# Substitutions in a nanobody against a DUF5071 protein

The target is a DUF5071 domain-containing protein from Pseudomonadota.

Target sequence: MRSDLAALLPKDKMDTERAKAIIALNHAEVEPLLPALLEWMQDINWPVAQVLQPFLARVGRPLAPHVRNVLETDDDVWKGWVLRHIVAESPELQAMLGGDIERLANHPTPGERAEELDILAKELLA

Starting nanobody, numbered sequentially along the chain: QVQLQESGGGLVQAGGSLRLSCAASGSISDIHAMGWYRQAPGKQREFVAISVGKYLIYAGSVKGRFTISRDNAKNTVYLQMNSLEPEDTAVYYCNVEQDDDDYWGQGTQVTVSA

A model of the two together, with the target as the first chain:
């Protein structure tokens, strides 16, 4: 991501008006920012996360590789927020991430099981 | 160290206009972004506008009424505020982003009377 694009990101979890302005950009302008925007989903209770969540849930296909990257981290809480509040609300992401959801349902890591991501994944597959 | 000098605030009637200026000085290298936040009594500081490269980004509540501009030769950012409303009353803060640091002015009061 270019450094001038990085300066568009919210300054902190309370910078909700900046977050609103970012998601009002056209899709081509916002796509390079998507991985950074997902980082604000690390705690759904952050005011910025509340602003970004409905937008991210509607992004669809362009978000899929970035969600996959989240699922490949060791941050099982972050995975849970992304699955519950973005993937669960996006039929397109559910279709594209079918294999990743199936892995969570059937072969969760111990940390993923502790966060009940296997249960959530089974619900998404139902 | 970057120092910011804001000016242009004041008292204005609803429907009126003000122009804010903020000049950056000191250890200037490559300023990435210049912009404005504001804080009304009892509220958190909120984004107003920012100039980043070719992008001019505005909060929804000010879009169409406020215009941000920069004079890069003077390291100065401006905020032209038109059609002011009482809800625009706040202390307006200049913000400059250089390298990995944020710099903030001390603020200038804008008061819009009904």
């Amino acid at each position: 991501m270019r450094s001038d694009l990085a300066a568009l990101l919210p300054k902190d979890k309370m910078d909700t008006e900046r977050a609103k302005a970012i998601i009002a950009l056209n899709h081509a302008e916002v796509e390079p920012l998507l991985p950074a925007l997902l980082e604000w989903m690390q705690d759904i209770n952050w005011p910025v996360a509340q602003v970004l969540q409905p937008f991210l849930a509607r992004v669809g296909r362009p978000l899929a590789p970035h969600v996959r990257n989240v699922l490949e981290t060791d941050d099982d809480v972050w995975k849970g927020w992304v699955l519950r509040h973005i993937v669960a609300e996006s039929p397109e992401l559910q279709a594209m991430l079918g294999g990743d959801i199936e892995r969570l349902a059937n072969h969760p890591t111990p940390g993923e099981r502790a966060e009940e991501l296997d249960i959530l994944a089974k619900e998404l597959l139902a | 160290q970057v120092q910011l000098q804001e000016s242009g605030g004041g008292l204005v009637q609803a429907g009126g206009s003000l122009r804010l200026s903020c000049a950056a000085s000191g250890s200037i290298s490559d300023i990435h972004a210049m912009g404005w936040y504001r804080q009304a009594p009892g509220k958190q500081r909120e984004f107003v506008a920012i100039s980043v490269g070719k992008y001019l980004i505005y909060a929804g509540s000010v879009k169409g009424r406020f215009t941000i501009s920069r004079d890069n030769a003077k390291n100065t950012v401006y905020l032209q505020m038109n059609s002011l409303e009482p809800e625009d009353t706040a202390v307006y803060y200049c913000n400059v982003e250089q390298d990995d640091d944020d710099y903030w002015g001390q603020g200038t009061q804008v008061t819009v009377s009904a």

All structures and binding effects here are computed predictions, not measurements.

## Mutant 1

How would you describe the predicted impact of I57Y on binding?

Result: Negative, most likely. Ile57 in the binder's CDR2 rests against target Leu8, Ala21 and Leu25. With tyrosine, the model cannot place the binder reliably, suggesting that this hydrophobic patch lacks room for a ring.

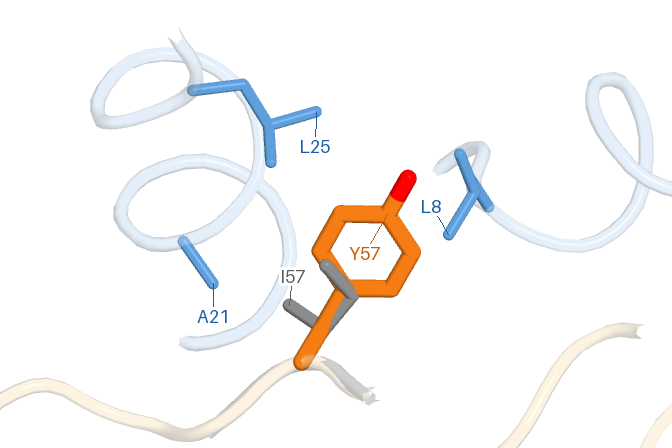
I57Y overlaid on the earlier pose, with the old side chain gray, the new one orange, and target Leu8, Ala21 and Leu25 blue. Only one of the repeated predictions is pictured each time, with dashes for its possible hydrogen bonds; a bond that most other predictions lack is treated as absent in the text.

## Mutant 2

How does I50V/N95F/D102G compare with the incumbent in predicted affinity?

Result: It falls short. Binder Ile50 in CDR2 grazes target Ala7 and Arg18, while in CDR3, Asn95 hydrogen-bonds to target Lys11 and Asp102 forms a salt bridge with it. The mutant has no dependable pose. Removing two partners of Lys11 may be responsible, but the substitutions are not tested separately here.

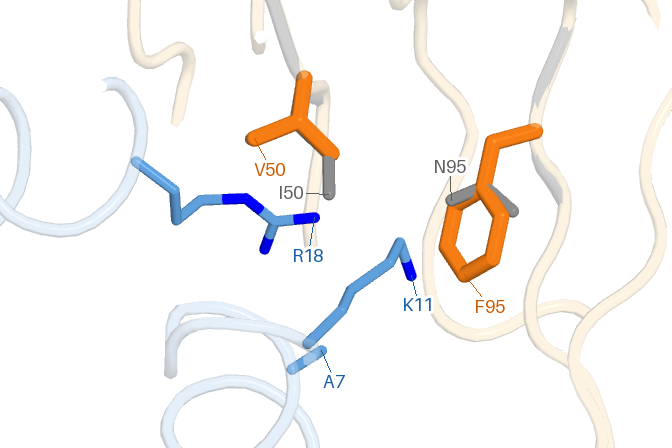
N95F and I50V overlaid on the earlier pose, with target Ala7, Lys11 and Arg18.

## Mutant 3

True or false: E97W is predicted to outperform the incumbent in binding.

Result: False, it would underperform. Glu97 in the binder's CDR3 forms salt bridges with target Lys11 and Arg18. Tryptophan removes the charge and adds bulk, either of which could explain why the docking becomes uncertain.

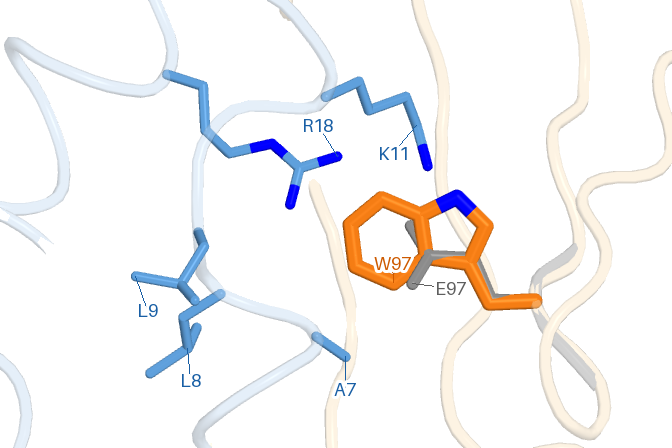
E97W overlaid on the earlier pose, with target Ala7, Leu8, Leu9, Lys11 and Arg18.

## Mutant 4

Does Y55L hurt predicted binding?

Result: Yes, it hurts. Tyr55 in the binder's CDR2 lies against target Leu5 and Glu29. Leucine is hydrophobic but shorter and lacks the ring, and no trustworthy pose emerges. Hydrophobicity alone seems insufficient.

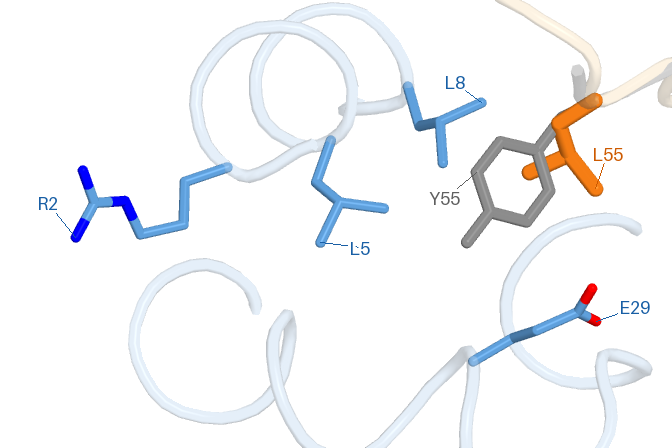
Y55L with target Arg2, Leu5, Leu8 and Glu29.

## Mutant 5

Is Y55N expected to bind less well than the incumbent?

Result: Yes, less well. Small, polar asparagine also leaves the binder's placement unresolved. Since neither replacement works, tyrosine's broad ring and reach probably matter against target Leu5 and Glu29.

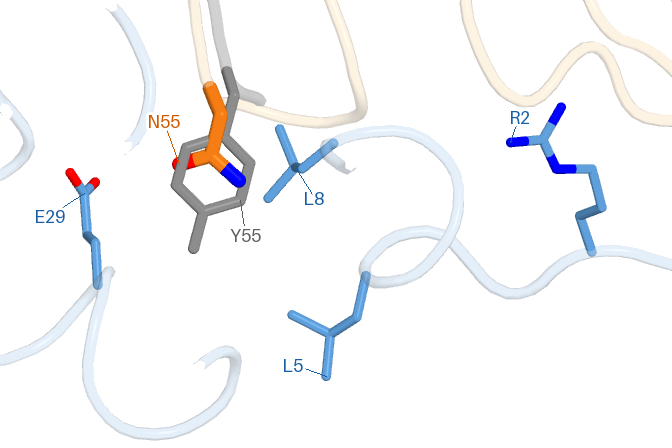
Y55N with target Arg2, Leu5, Leu8 and Glu29.

## Mutant 6

What is the predicted impact of E97N on binding?

Result: Negative, most likely. Asparagine cannot reproduce the salt bridges from binder Glu97 to target Lys11 and Arg18, and the pose is again unreliable. With both a small and a large neutral residue faring worse, lost charge is the likely common cause.

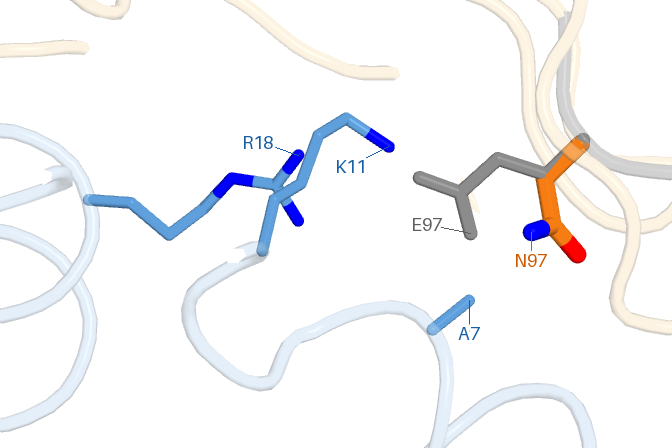
E97N overlaid on the earlier pose, with target Ala7, Lys11 and Arg18.

## Mutant 7

How does I50V alone compare with the incumbent in predicted affinity?

Result: It outperforms it and becomes the incumbent. Where binder Ile50 only brushes target Ala7 and Arg18, the smaller valine settles against Arg18. Binder Glu46 also no longer sits close to target Glu17, which may relieve repulsion. Mutant 2's loss therefore probably involves its CDR3 substitutions.

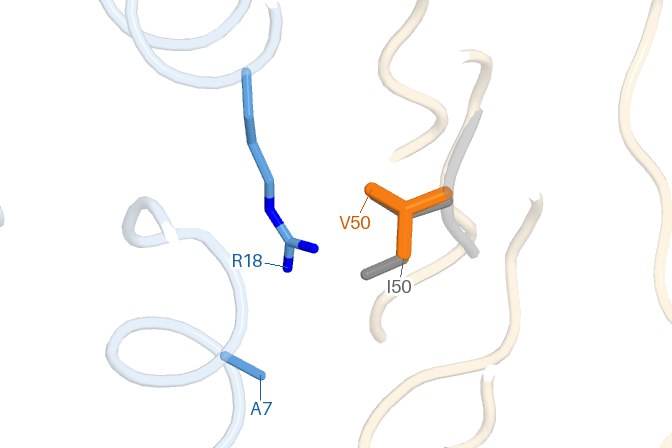
I50V with target Ala7 and Arg18.

## Mutant 8

True or false: A33G is predicted to bind better than the incumbent.

Result: True, and it is carried forward. Position 33 in the binder's CDR1 only skims target Ala7, before and after. Elsewhere, binder Glu97 gains packing against target Ala7, and binder Asp102 against target Lys11. However, binder Tyr55 loses target Leu5, and Glu97 loses its salt bridge to target Arg18. These mixed shifts do not clearly explain the gain.

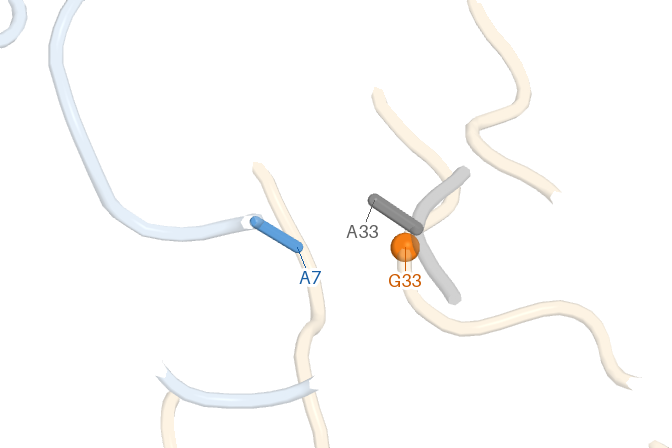
A33G with target Ala7.

## Mutant 9

Does V50D hurt predicted binding?

Result: No, it helps, and this mutant becomes the incumbent. Binder Asp50 keeps valine's packing against target Arg18 and adds a salt bridge to it, while binder Tyr55 regains target Leu5. A short acidic side chain appears to suit this arginine better than either hydrophobic residue.

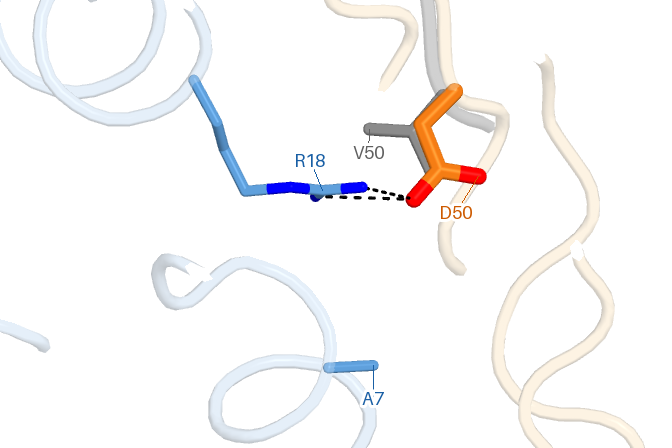
V50D with target Ala7 and Arg18.

## Mutant 10

Is D100E expected to bind less well than the incumbent?

Result: No, about as well, so the incumbent stays. Asp100 in the binder's CDR3 touches target Arg2 and forms a salt bridge with it. The longer glutamate keeps the contact but loses the bridge, which apparently contributes little.

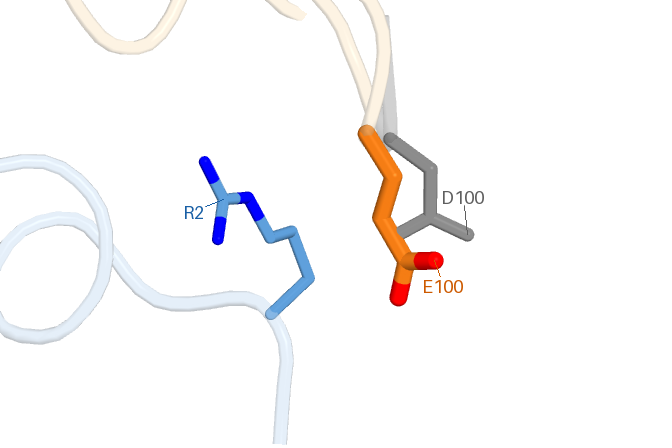
D100E with target Arg2.

## Mutant 11

How would you describe the predicted impact of I57F on binding?

Result: Strongly negative, most likely. In the incumbent, binder Ile57 nestles against target Leu8 and Arg18. Phenylalanine, like tyrosine, yields no convincing complex. Since it has no hydroxyl, the ring's size or shape is the likelier problem.

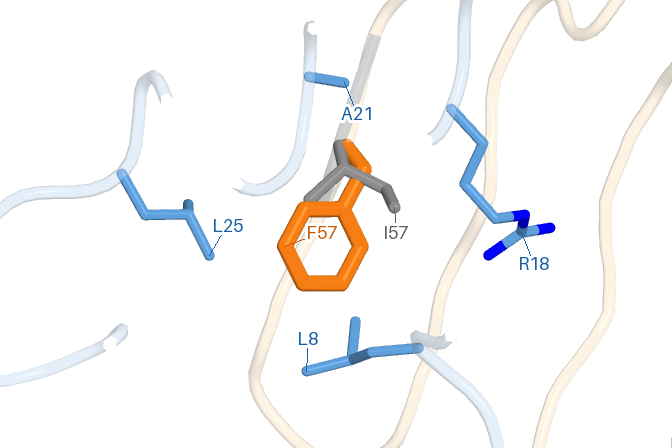
I57F overlaid on the earlier pose, with target Leu8, Arg18, Ala21 and Leu25.

## Mutant 12

How does I28T/N95E/D100E compare with the incumbent in predicted affinity?

Result: It outperforms it, and all three substitutions are kept. Binder Glu95 replaces a hydrogen bond to target Lys11 with salt bridges to Lys11 and Arg18. Binder Glu97 now leans on Lys11 and recovers its bridge to Arg18. Position 28 in the binder's CDR1 makes no lasting contact either way, and position 100 lets go of target Arg2. The added charge is a plausible cause, but N95E is not isolated.

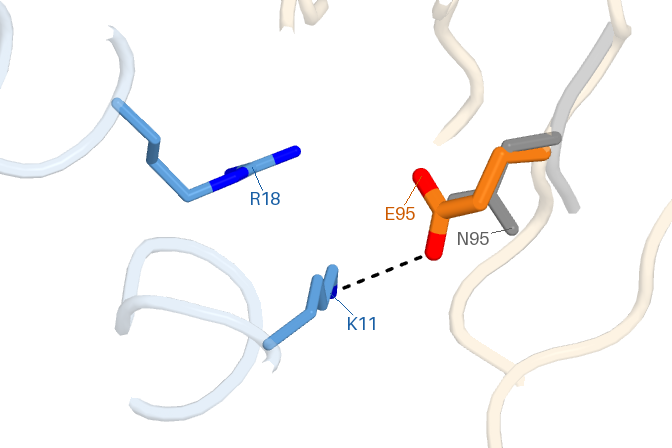
N95E with target Lys11 and Arg18.

## Mutant 13

True or false: E95I is predicted to outperform the incumbent in binding.

Result: False, the two would roughly tie, and Glu95 stays. Isoleucine trades the salt bridges to target Lys11 and Arg18 for packing against Lys11, while binder Ile57 gains target Ala21. Charge at 95 thus seems dispensable, perhaps because packing compensates. This cautions against crediting those bridges for mutant 12's gain.

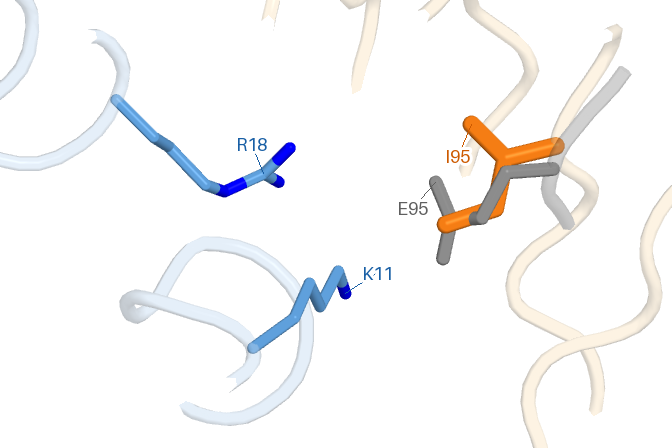
E95I with target Lys11 and Arg18.

## Mutant 14

Does D102H hurt predicted binding?

Result: Yes, severely. Histidine still touches target Lys11 but lacks the salt bridge that binder Asp102 makes. Binder Glu97 also loses its packing against Lys11, although binder Tyr55 gains target Leu25. Contact without negative charge seems inadequate at 102.

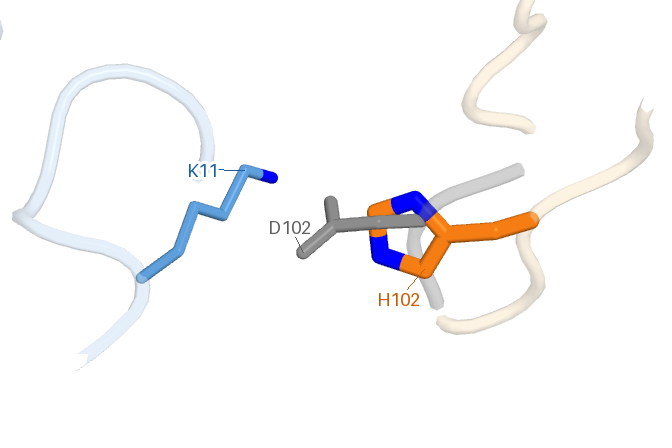
D102H with target Lys11.

## Mutant 15

Is D102P expected to bind less well than the incumbent?

Result: Yes, less well. Proline gives up both the packing and the salt bridge with target Lys11. Binder Glu97 loses its packing against Lys11 and its bridge to target Arg18, and binder His32 leaves target Ser3. Lost charge fits every replacement tried at 102, though the contacts do not explain why histidine costs more than proline.

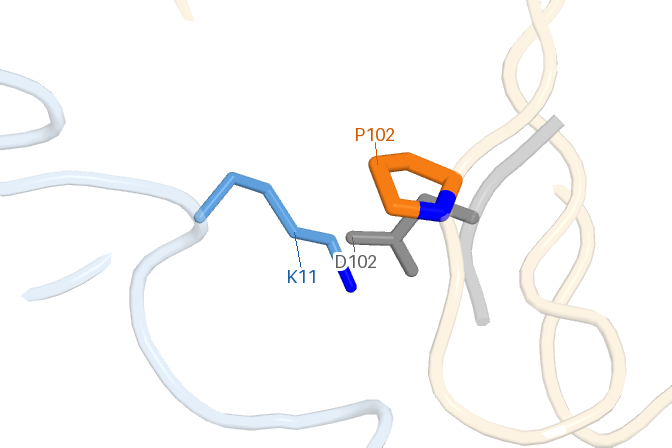
D102P with target Lys11.

## Mutant 16

What is the predicted impact of E95W on binding?

Result: Strongly negative, most likely. Tryptophan lies against target Lys11 without glutamate's salt bridges. Packing also disappears between binder His32 and target Ser3, binder Asp50 and target Arg18, and binder Glu97 and target Lys11. Since neutral isoleucine is tolerated, bulk is the probable cause, which would also fit the phenylalanine in mutant 2.

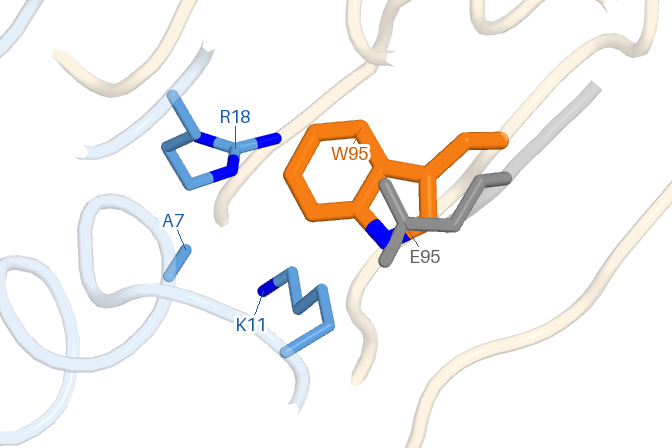
E95W with target Ala7, Lys11 and Arg18.

## Mutant 17

How does H32L compare with the incumbent in predicted affinity?

Result: It matches it closely, and the incumbent stays. His32 in the binder's CDR1 touches target Ser3 and Asp4, whereas leucine touches target Arg2 and Ala7. The two sets of contacts appear roughly interchangeable.

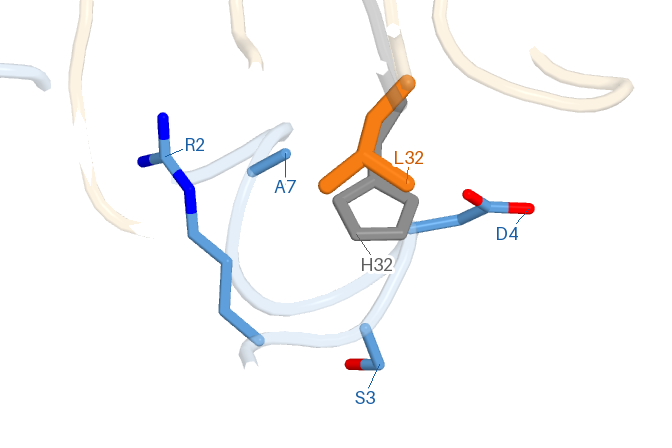
H32L with target Arg2, Ser3, Asp4 and Ala7.

## What this target wants from a binder

The best design is mutant 12, which carries I28T/A33G/I50D/N95E/D100E relative to the start. It is predicted to bind far better than the starting nanobody, with a confidently modelled interface.

Final sequence: QVQLQESGGGLVQAGGSLRLSCAASGSTSDIHGMGWYRQAPGKQREFVADSVGKYLIYAGSVKGRFTISRDNAKNTVYLQMNSLEPEDTAVYYCEVEQDEDDYWGQGTQVTVSA

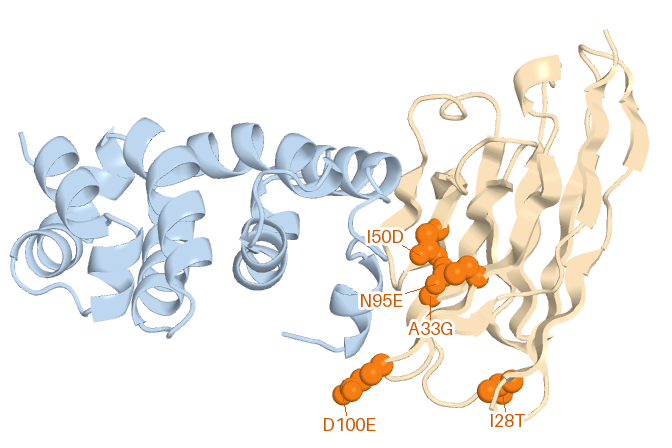
The final complex, with the target pale blue, the binder pale orange and side chains that differ from the start as orange spheres.

The predictions favor acidic side chains around target Lys11 and Arg18: binder Asp50 for Arg18, Asp102 for Lys11 and Glu97 for both. Binder position 95 accepts glutamate or isoleucine. The framework adds contacts whose importance is untested: binder Tyr37 hydrogen-bonds to target Asp15 and Arg18, binder Phe47 rests against target Glu17 and Arg18, and binder Arg45 forms a salt bridge with target Asp12.

Against the target's leucines, the predictions favor keeping the binder's CDR2 shape, with aromatic Tyr55 over Leu5 and Leu8, and branched Ile57 over Leu8 and Leu25. Binder Val52, never varied, also covers Leu8. Glycine is preferred to alanine at binder position 33, while 32 and 100 tolerate the substitutions tried.

The predictions argue against aromatic rings at binder position 57, a bulky ring at 95, smaller nonaromatic residues at 55, and removing the negative charge at 97 or 102.